User: The target is an anti-sigma factor antagonist from Actinomycetota, possibly one domain of it, and the binder is an 83-residue minibinder.

Target: MAIEFGIKDRSVGADTHVVSVSGEVDLFTAPTFKQRVMAPIAAGVEHVVVDLTEATFVDSSSLGVLIGAHRRLKSRGGRLVVACNNEAIVKTFRITGLDGVFRLVDSVEAALGEGAEAA

Starting binder: MSEKEELLREQVRIVREFLEYIKKKYPRVRKRIKIEEILERFKEQAKDVQEEGSDENSKVFLILYLASIDRSARKEEERRRRQ

Folding the sequences together gives this model.
């Protein structure tokens, strides 16, 4: 079952941007993913949510994008939250040992609401 | 040169050699494998992993990055074979 790679993004309030990914993020699509994640950070957005709830696969090249975004937001008091409820994708985070670096929640609603504070 | 910088250089060399191998392994995707662009991205990402993680995280990241390269190239090669 091959879902086409896609990215949608939107602003939520004054300080939050949501980047939603569908399909597979891999070596060839990671540059597009990076551009869409980094653009709001460069524009001064303090809170970025990366929505992987419609993603079917991610790999270490996409994890690298997330680590870079995390570092840039952290350095100026912002934060990255990753929304993902796919066990296989979450396992990819765990294998690298980087699940302790990211704030992971299971839905975009949780990332935007009080659930993000509990995570 | 620091130990972290030396390790990063070695990892970049490993990825470069692997990309050269992958270009030979998957001829239909050869022109899409932009080695220098991929290495620049890898170098940035590997440095970020060094800063946020441990030496072990860096080693695991490299191993999975090599696997990612092979998987991505194989899928694209198979896609192009059908065209």
């Amino acid at each position: 079952m091959a879902i086409e790679f896609g990215i949608k993004d939107r602003s939520v309030g004054a300080d939050t941007h949501v980047v939603s990914v569908s399909g597979e993020v891999d070596l060839f699509t990671a540059p597009t993913f990076k551009q869409r994640v980094m653009a709001p950070i460069a524009a001064g957005v303090e809170h970025v949510v990366v929505d992987l709830t419609e993603a079917t696969f991610v790999d270490s090249s996409s994890l690298g994008v997330l680590i870079g975004a995390h570092r840039r937001l952290k350095s100026r008091g912002g934060r990255l939250v990753v929304a993902c409820n796919n066990e296989a994708i979450v396992k990819t985070f765990r294998i690298t040992g980087l699940d302790g670096v990211f704030r992971l929640v299971d839905s975009v609603e949780a990332a935007l609401g009080e659930g993000a504070e509990a995570a | 040169m620091s130990e972290k910088e030396e390790l990063l250089r070695e990892q970049v060399r490993i990825v470069r050699e692997f990309l050269e191998y992958i270009k030979k392994k998957y001829p239909r995707v050869r022109k899409r494998i932009k080695i220098e662009e991929i290495l620049e991205r890898f170098k940035e990402q590997a440095k970020d992993v060094q800063e946020e993680g441990s030496d072990e995280n860096s080693k695991v990241f490299l191993i999975l990055y090599l696997a990612s390269i092979d998987r991505s190239a194989r899928k694209e090669e198979e896609r192009r074979r059908r065209q």

What is the site like?

Advisor: Target loops supply hydrophobic L27, F28 and F57, acidic E24, D26 and D59, and polar S60. Target helices add G64, I67, I95, T96 and basic K34, R71 and K74. The binder mostly presents its third and fourth helices. All structures and binding effects here are a model's predictions, not measurements.

User: In round one, is a variant with Q to T at position 45 and E to N at position 51 going to bind worse?

Advisor: Yes, it is predicted to. The shorter T45 still meets target G64 but loses the hydrogen bond to the target's S61 backbone, and N51 only grazes target R71. Binder E52 also loses its salt bridge to target K74. Either mutation could be responsible, and the starting binder remains the working design.

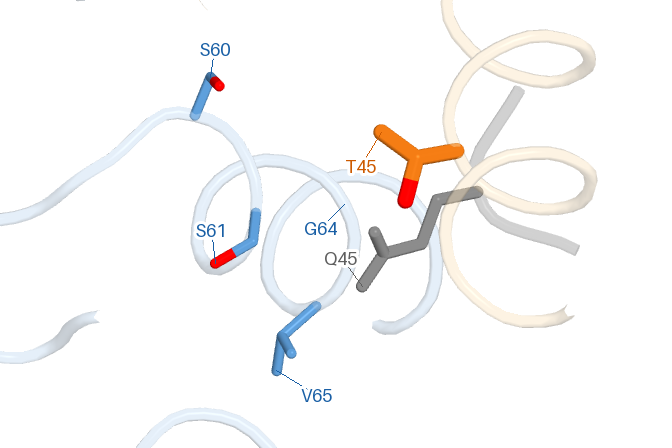
Q to T at position 45 near target S61 and G64, with the old side chain gray, the new one orange and target residues blue. Only one of the repeated predictions is pictured each time, with dashes for its possible hydrogen bonds; the text follows the consensus of the predictions, so the two can differ.

User: Suppose D to Q at position 48 and E to L at position 76 are introduced. What happens?

Advisor: Binding probably weakens sharply, with no reliable placement for the binder. Its D48 forms a salt bridge with target R71, which neutral glutamine cannot, and its E76 rests on target F28. The lost charge pair is a plausible cause, though neither mutation is tested alone.

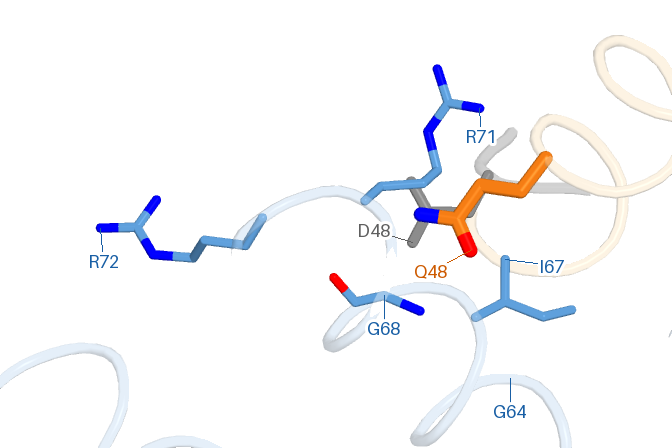
D to Q at position 48, with target I67, R71 and R72.

User: Do S to Y at position 68, S to H at position 72 and K to R at position 75 leave binding unchanged?

Advisor: No, predicted binding plunges, and the docking becomes uncertain. Binder S68 hydrogen-bonds to target D59, S72 nestles against target D26, L27 and F28, and K75 pairs with target E24. Arginine keeps the charge, so I suspect the rings crowd the spaces the serines occupy.

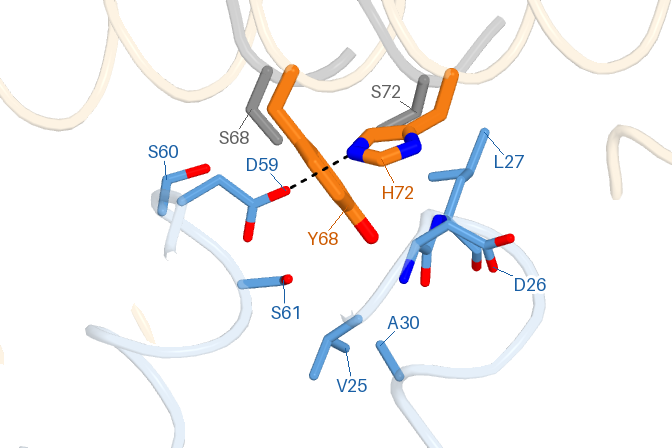
S to Y at position 68 and S to H at position 72, with target D26, L27 and D59.

User: Any benefit from R to E at position 41 with Y to H at position 65?

Advisor: Yes, a predicted benefit, and this becomes the working design. Binder E41 gives up arginine's hydrogen bond to the target's L27 backbone for a salt bridge with target K34. H65 keeps tyrosine's backbone hydrogen bond to target S60 and adds another to that serine. Better polar pairing at either spot could explain the gain.

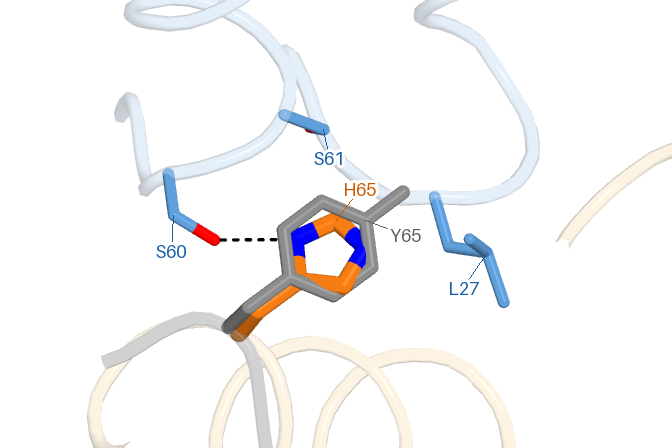
Y to H at position 65, with target S60 and S61.

User: With V to E at position 29, E to D at position 52 and I to L at position 69, does the binder become less sticky?

Advisor: Yes, far less in the prediction, which finds no trustworthy arrangement. Binder V29 and I69 lie against target F28 and L27, while E52 bridges target R71 and K74. A charge beside the ring, a shorter acid or a reshaped hydrophobic side chain could each be disruptive.

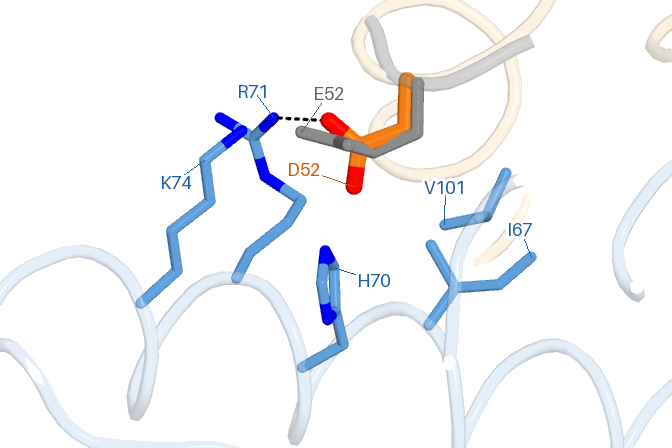
E to D at position 52, with target I67, R71 and K74.

User: Would I to F at position 38 and S to Q at position 72 hurt binding?

Advisor: Yes, they are predicted to hurt badly. Binder F38 still touches target L27, but Q72 loses serine's packing and hydrogen bond with it, and binder I33 comes off target F28. Both replacements are larger, so this loop may have little spare room.

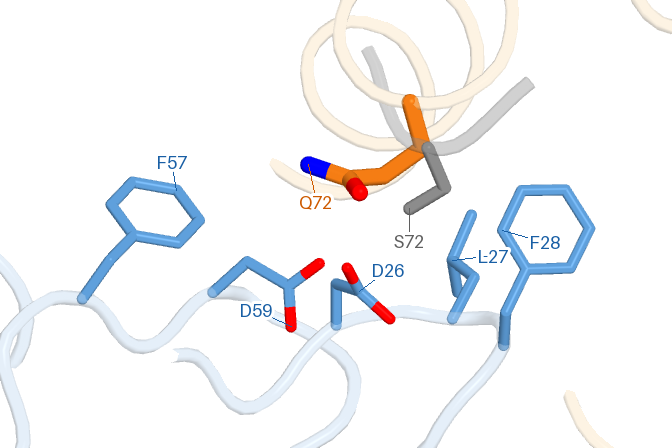
S to Q at position 72, with target D26, L27 and F28.

User: Is a variant with R to S at position 71 going to bind worse?

Advisor: Yes, that is the prediction. The binder's R71 forms a salt bridge with target E24 and leans on target F57. Serine holds neither contact, which suggests the position needs reach and positive charge.

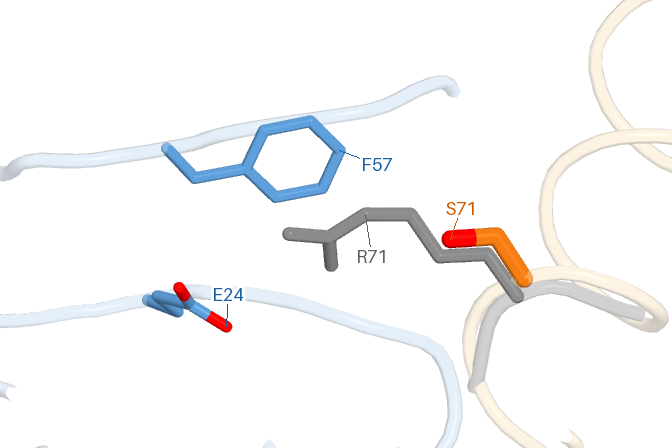
R to S at position 71, with target E24 and F57.

User: Suppose F to L at position 61 is introduced. What happens?

Advisor: Binding probably weakens. Binder F61 covers target S60 and G64, whereas leucine reaches only S60, and binder I69 slips off target L27. Glycine leaves the helix surface exposed, which a broad ring may cover better.

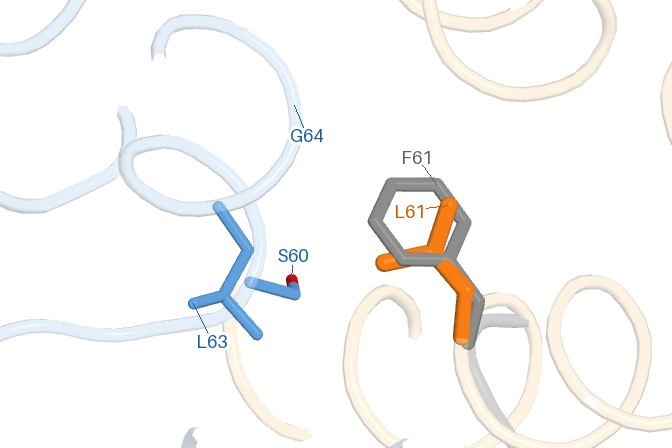
F to L at position 61, with target S60 and G64.

User: Does F to H at position 61 leave binding unchanged?

Advisor: No, predicted binding falls steeply. Histidine only brushes target S60 and loses G64. Considering leucine too, this spot seems to favor both size and hydrophobicity, so the working design keeps F61.

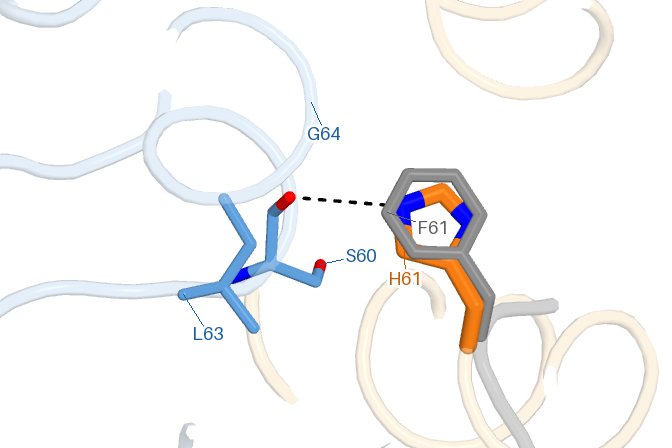
F to H at position 61, with target S60, L63 and G64.

User: Any benefit from R to F at position 32?

Advisor: None, it is a major predicted liability here. Binder R32, in the second helix, rests on target F28. Two aromatic rings might be expected to pair well, yet the variant has no dependable bound position, and the contacts don't explain why.

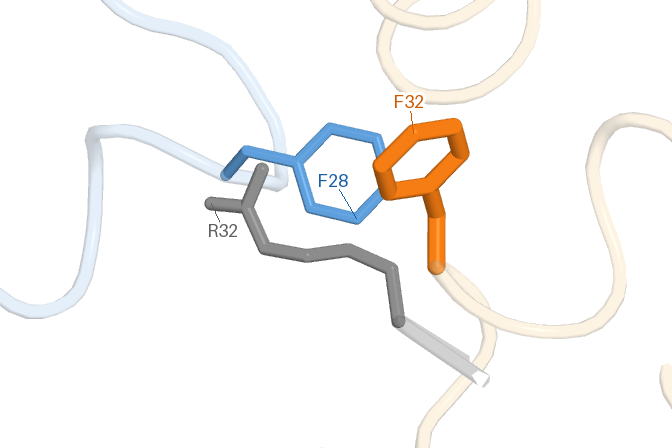
R to F at position 32 near target F28, with the variant laid onto the earlier design's pose.

User: With R to I at position 32, does the binder become less sticky?

Advisor: No, it is predicted to be about equally sticky. Isoleucine also lies against target F28, although binder E76 loses that contact. Arginine's charge seems dispensable, but with no gain, R32 stays.

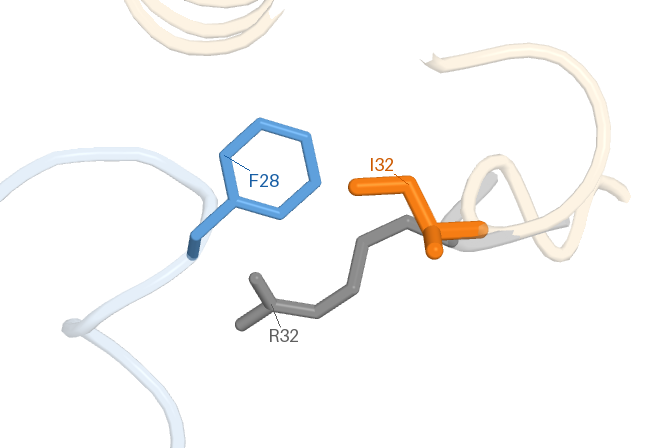
R to I at position 32, with target F28.

User: Would I to V at position 69 hurt?

Advisor: No, it should help according to the prediction, and it joins the working design. The smaller valine actually loses steady contact with target L27. Meanwhile binder S68 shifts its hydrogen bonding from target D59 to S60, and binder L64 packs against S60, though H65 loses its backbone bond there. Trimming the side chain may let the helix settle differently.

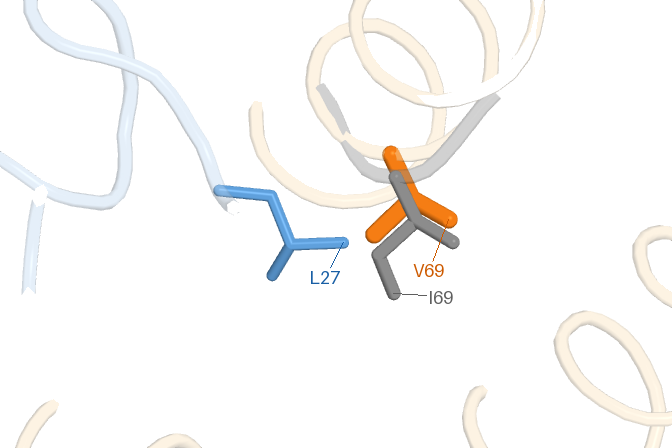
I to V at position 69, with target L27.

User: Is a variant with N to K at position 57 going to bind worse?

Advisor: Yes, predicted binding drops. Binder N57 hydrogen-bonds to the target's T96 backbone, whereas lysine bonds to that of I95. Binder V60 comes off target T96 and L64 off target S60, so the longer side chain may nudge the helix.

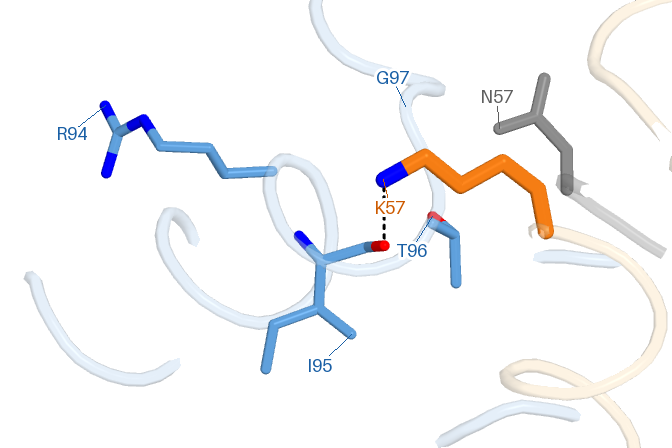
N to K at position 57, with target I95 and T96.

User: Suppose E to K at position 51, N to S at position 57 and S to A at position 72 come together. What happens?

Advisor: Binding likely improves, and all three enter the working design. Binder S57 preserves the bond to the target's T96 backbone. A72 stays against target D26 and F28 but gives up L27, and binder E44 gains a salt bridge with target R72. K51 still touches target R71, now with a like charge, which is normally unfavorable. No single mutation can take the credit.

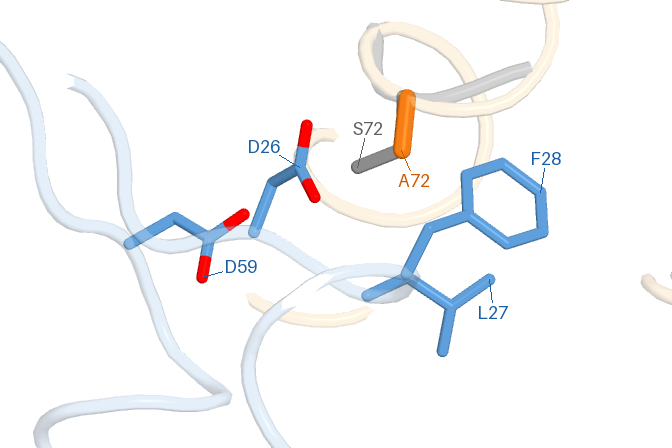
S to A at position 72, with target D26, L27 and F28.

User: Does S to G at position 54 leave binding unchanged?

Advisor: Yes, about unchanged in the prediction. Neither residue makes lasting target contact from this binder loop, which may explain the tolerance. S54 stays.

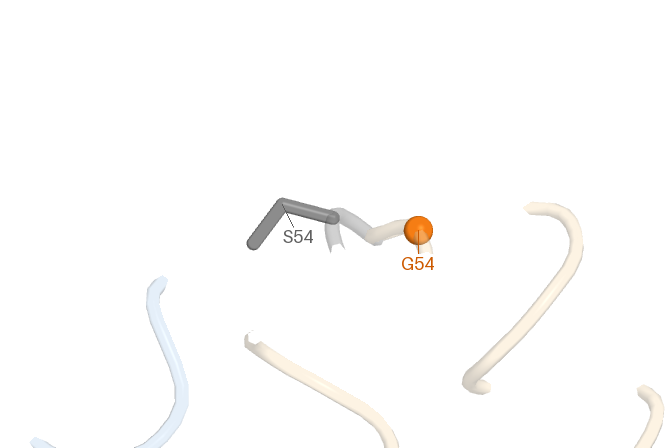
S to G at position 54, with no target residue close enough to draw.

User: Any benefit from G to L at position 53, S to G at position 54 and S to K at position 57?

Advisor: No predicted benefit or harm, so none is kept. Where glycine only skims target L98, binder L53 packs against L98 and V101. G54 stays clear, and K57 again bonds to the target's I95 backbone. Binder E52 loses target V101 and V60 loses target I95, so gains and losses may cancel.

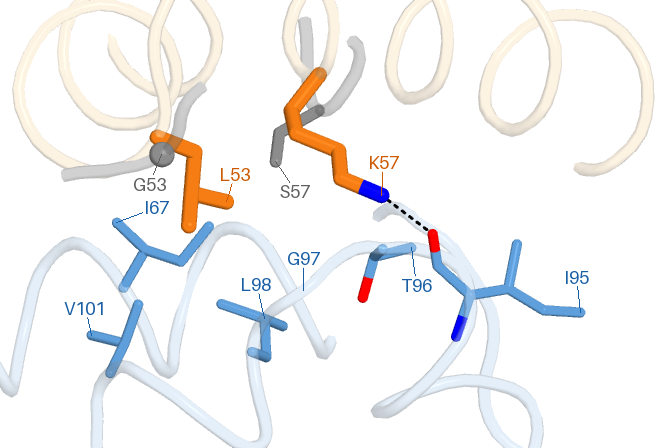
S to K at position 57 and G to L at position 53, with target I95, T96, L98 and V101.

User: With S to A at position 68, does the binder become less sticky?

Advisor: No, about equally sticky in the model. Alanine stays against target D59 without serine's hydrogen bonds to target S60, while binder Q45 regains its bond to the target's S61 backbone. Small size may matter more than the hydroxyl. The working design retains S68.

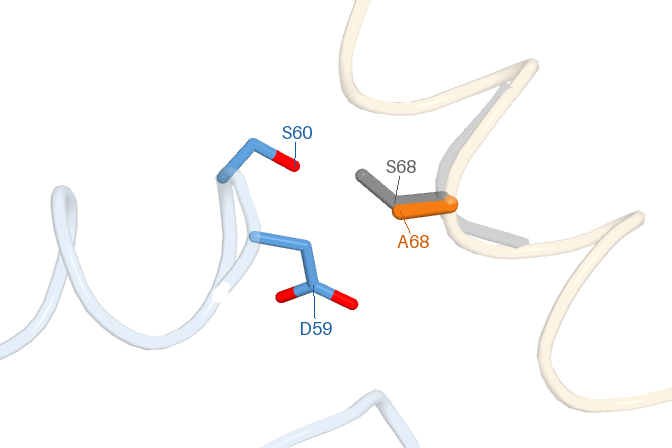
S to A at position 68, with target D59 and S60.

User: Would V to F at position 49, S to K at position 57 and S to A at position 68 hurt?

Advisor: Yes, they are predicted to hurt severely. Binder V49 scarcely reaches the target, while F49 presses on target I67, T96 and L98. K57 and A68 make the same contacts as before, but binder V60 loses target T96 and E52 loses its hydrogen bond to target H70. The ring may wedge the surfaces apart, though lysine, unfavorable alone earlier, could contribute.

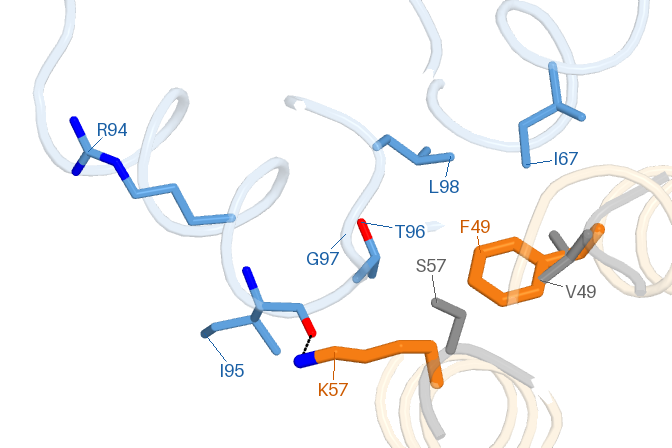
S to K at position 57 and V to F at position 49, with target I67, T96 and L98.

User: Is a variant with V to T at position 29, R to F at position 32 and K to V at position 75 going to bind worse?

Advisor: No, about equally in the prediction, so it isn't adopted. Binder T29 and F32 retain only glancing contact with target F28, and V75 loses the salt bridge to target E24. These contacts seem expendable here, and the earlier cost of F32 apparently depends on its surroundings.

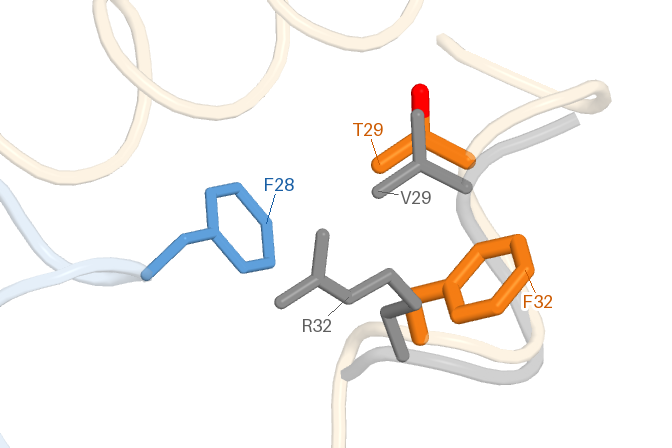
R to F at position 32 and V to T at position 29, with target F28.

User: Which design comes out best?

Advisor: The working design from round fourteen, carrying E41, K51, S57, H65, V69 and A72. It is predicted to bind far better than the start, with a confidently modelled interface.

Final binder: MSEKEELLREQVRIVREFLEYIKKKYPRVRKRIKIEEILEEFKEQAKDVQKEGSDESSKVFLILHLASVDRAARKEEERRRRQ

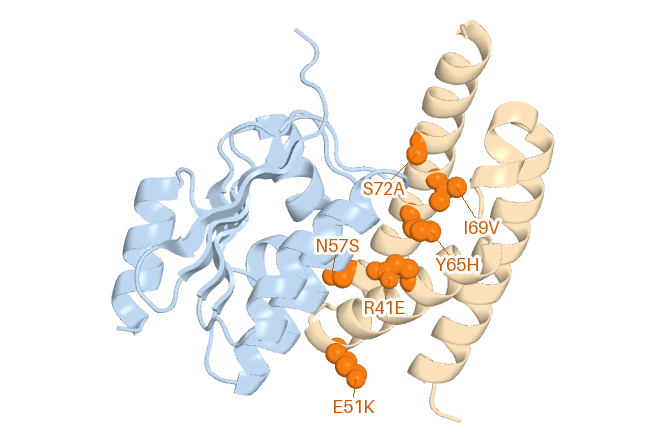
The whole final complex, with the target pale blue, the binder pale orange and side chains that differ from the start as orange spheres.

User: What does this target want from a binder?

Advisor: The predictions favor acids at binder positions 41, 44, 48 and 52, facing target K34, R71, R72 and K74, although none is tested alone. Single mutations support a long, positive side chain at binder 71, against target E24 and F57, and a large hydrophobic ring at binder 61, beside target S60.

Elsewhere on the binder, they favor compact residues: valine over isoleucine at 69, serine or alanine at 68 and 72, and a short hydrogen-bonding side chain at 57 for the target's T96 backbone. Histidine at 65 offers a further polar link to target S60.

They argue against smaller or polar replacements at binder 61, losing the arginine at 71 and, less certainly, adding bulk at 38, 49, 68 or 72. Extra contacts alone don't ensure better predicted binding.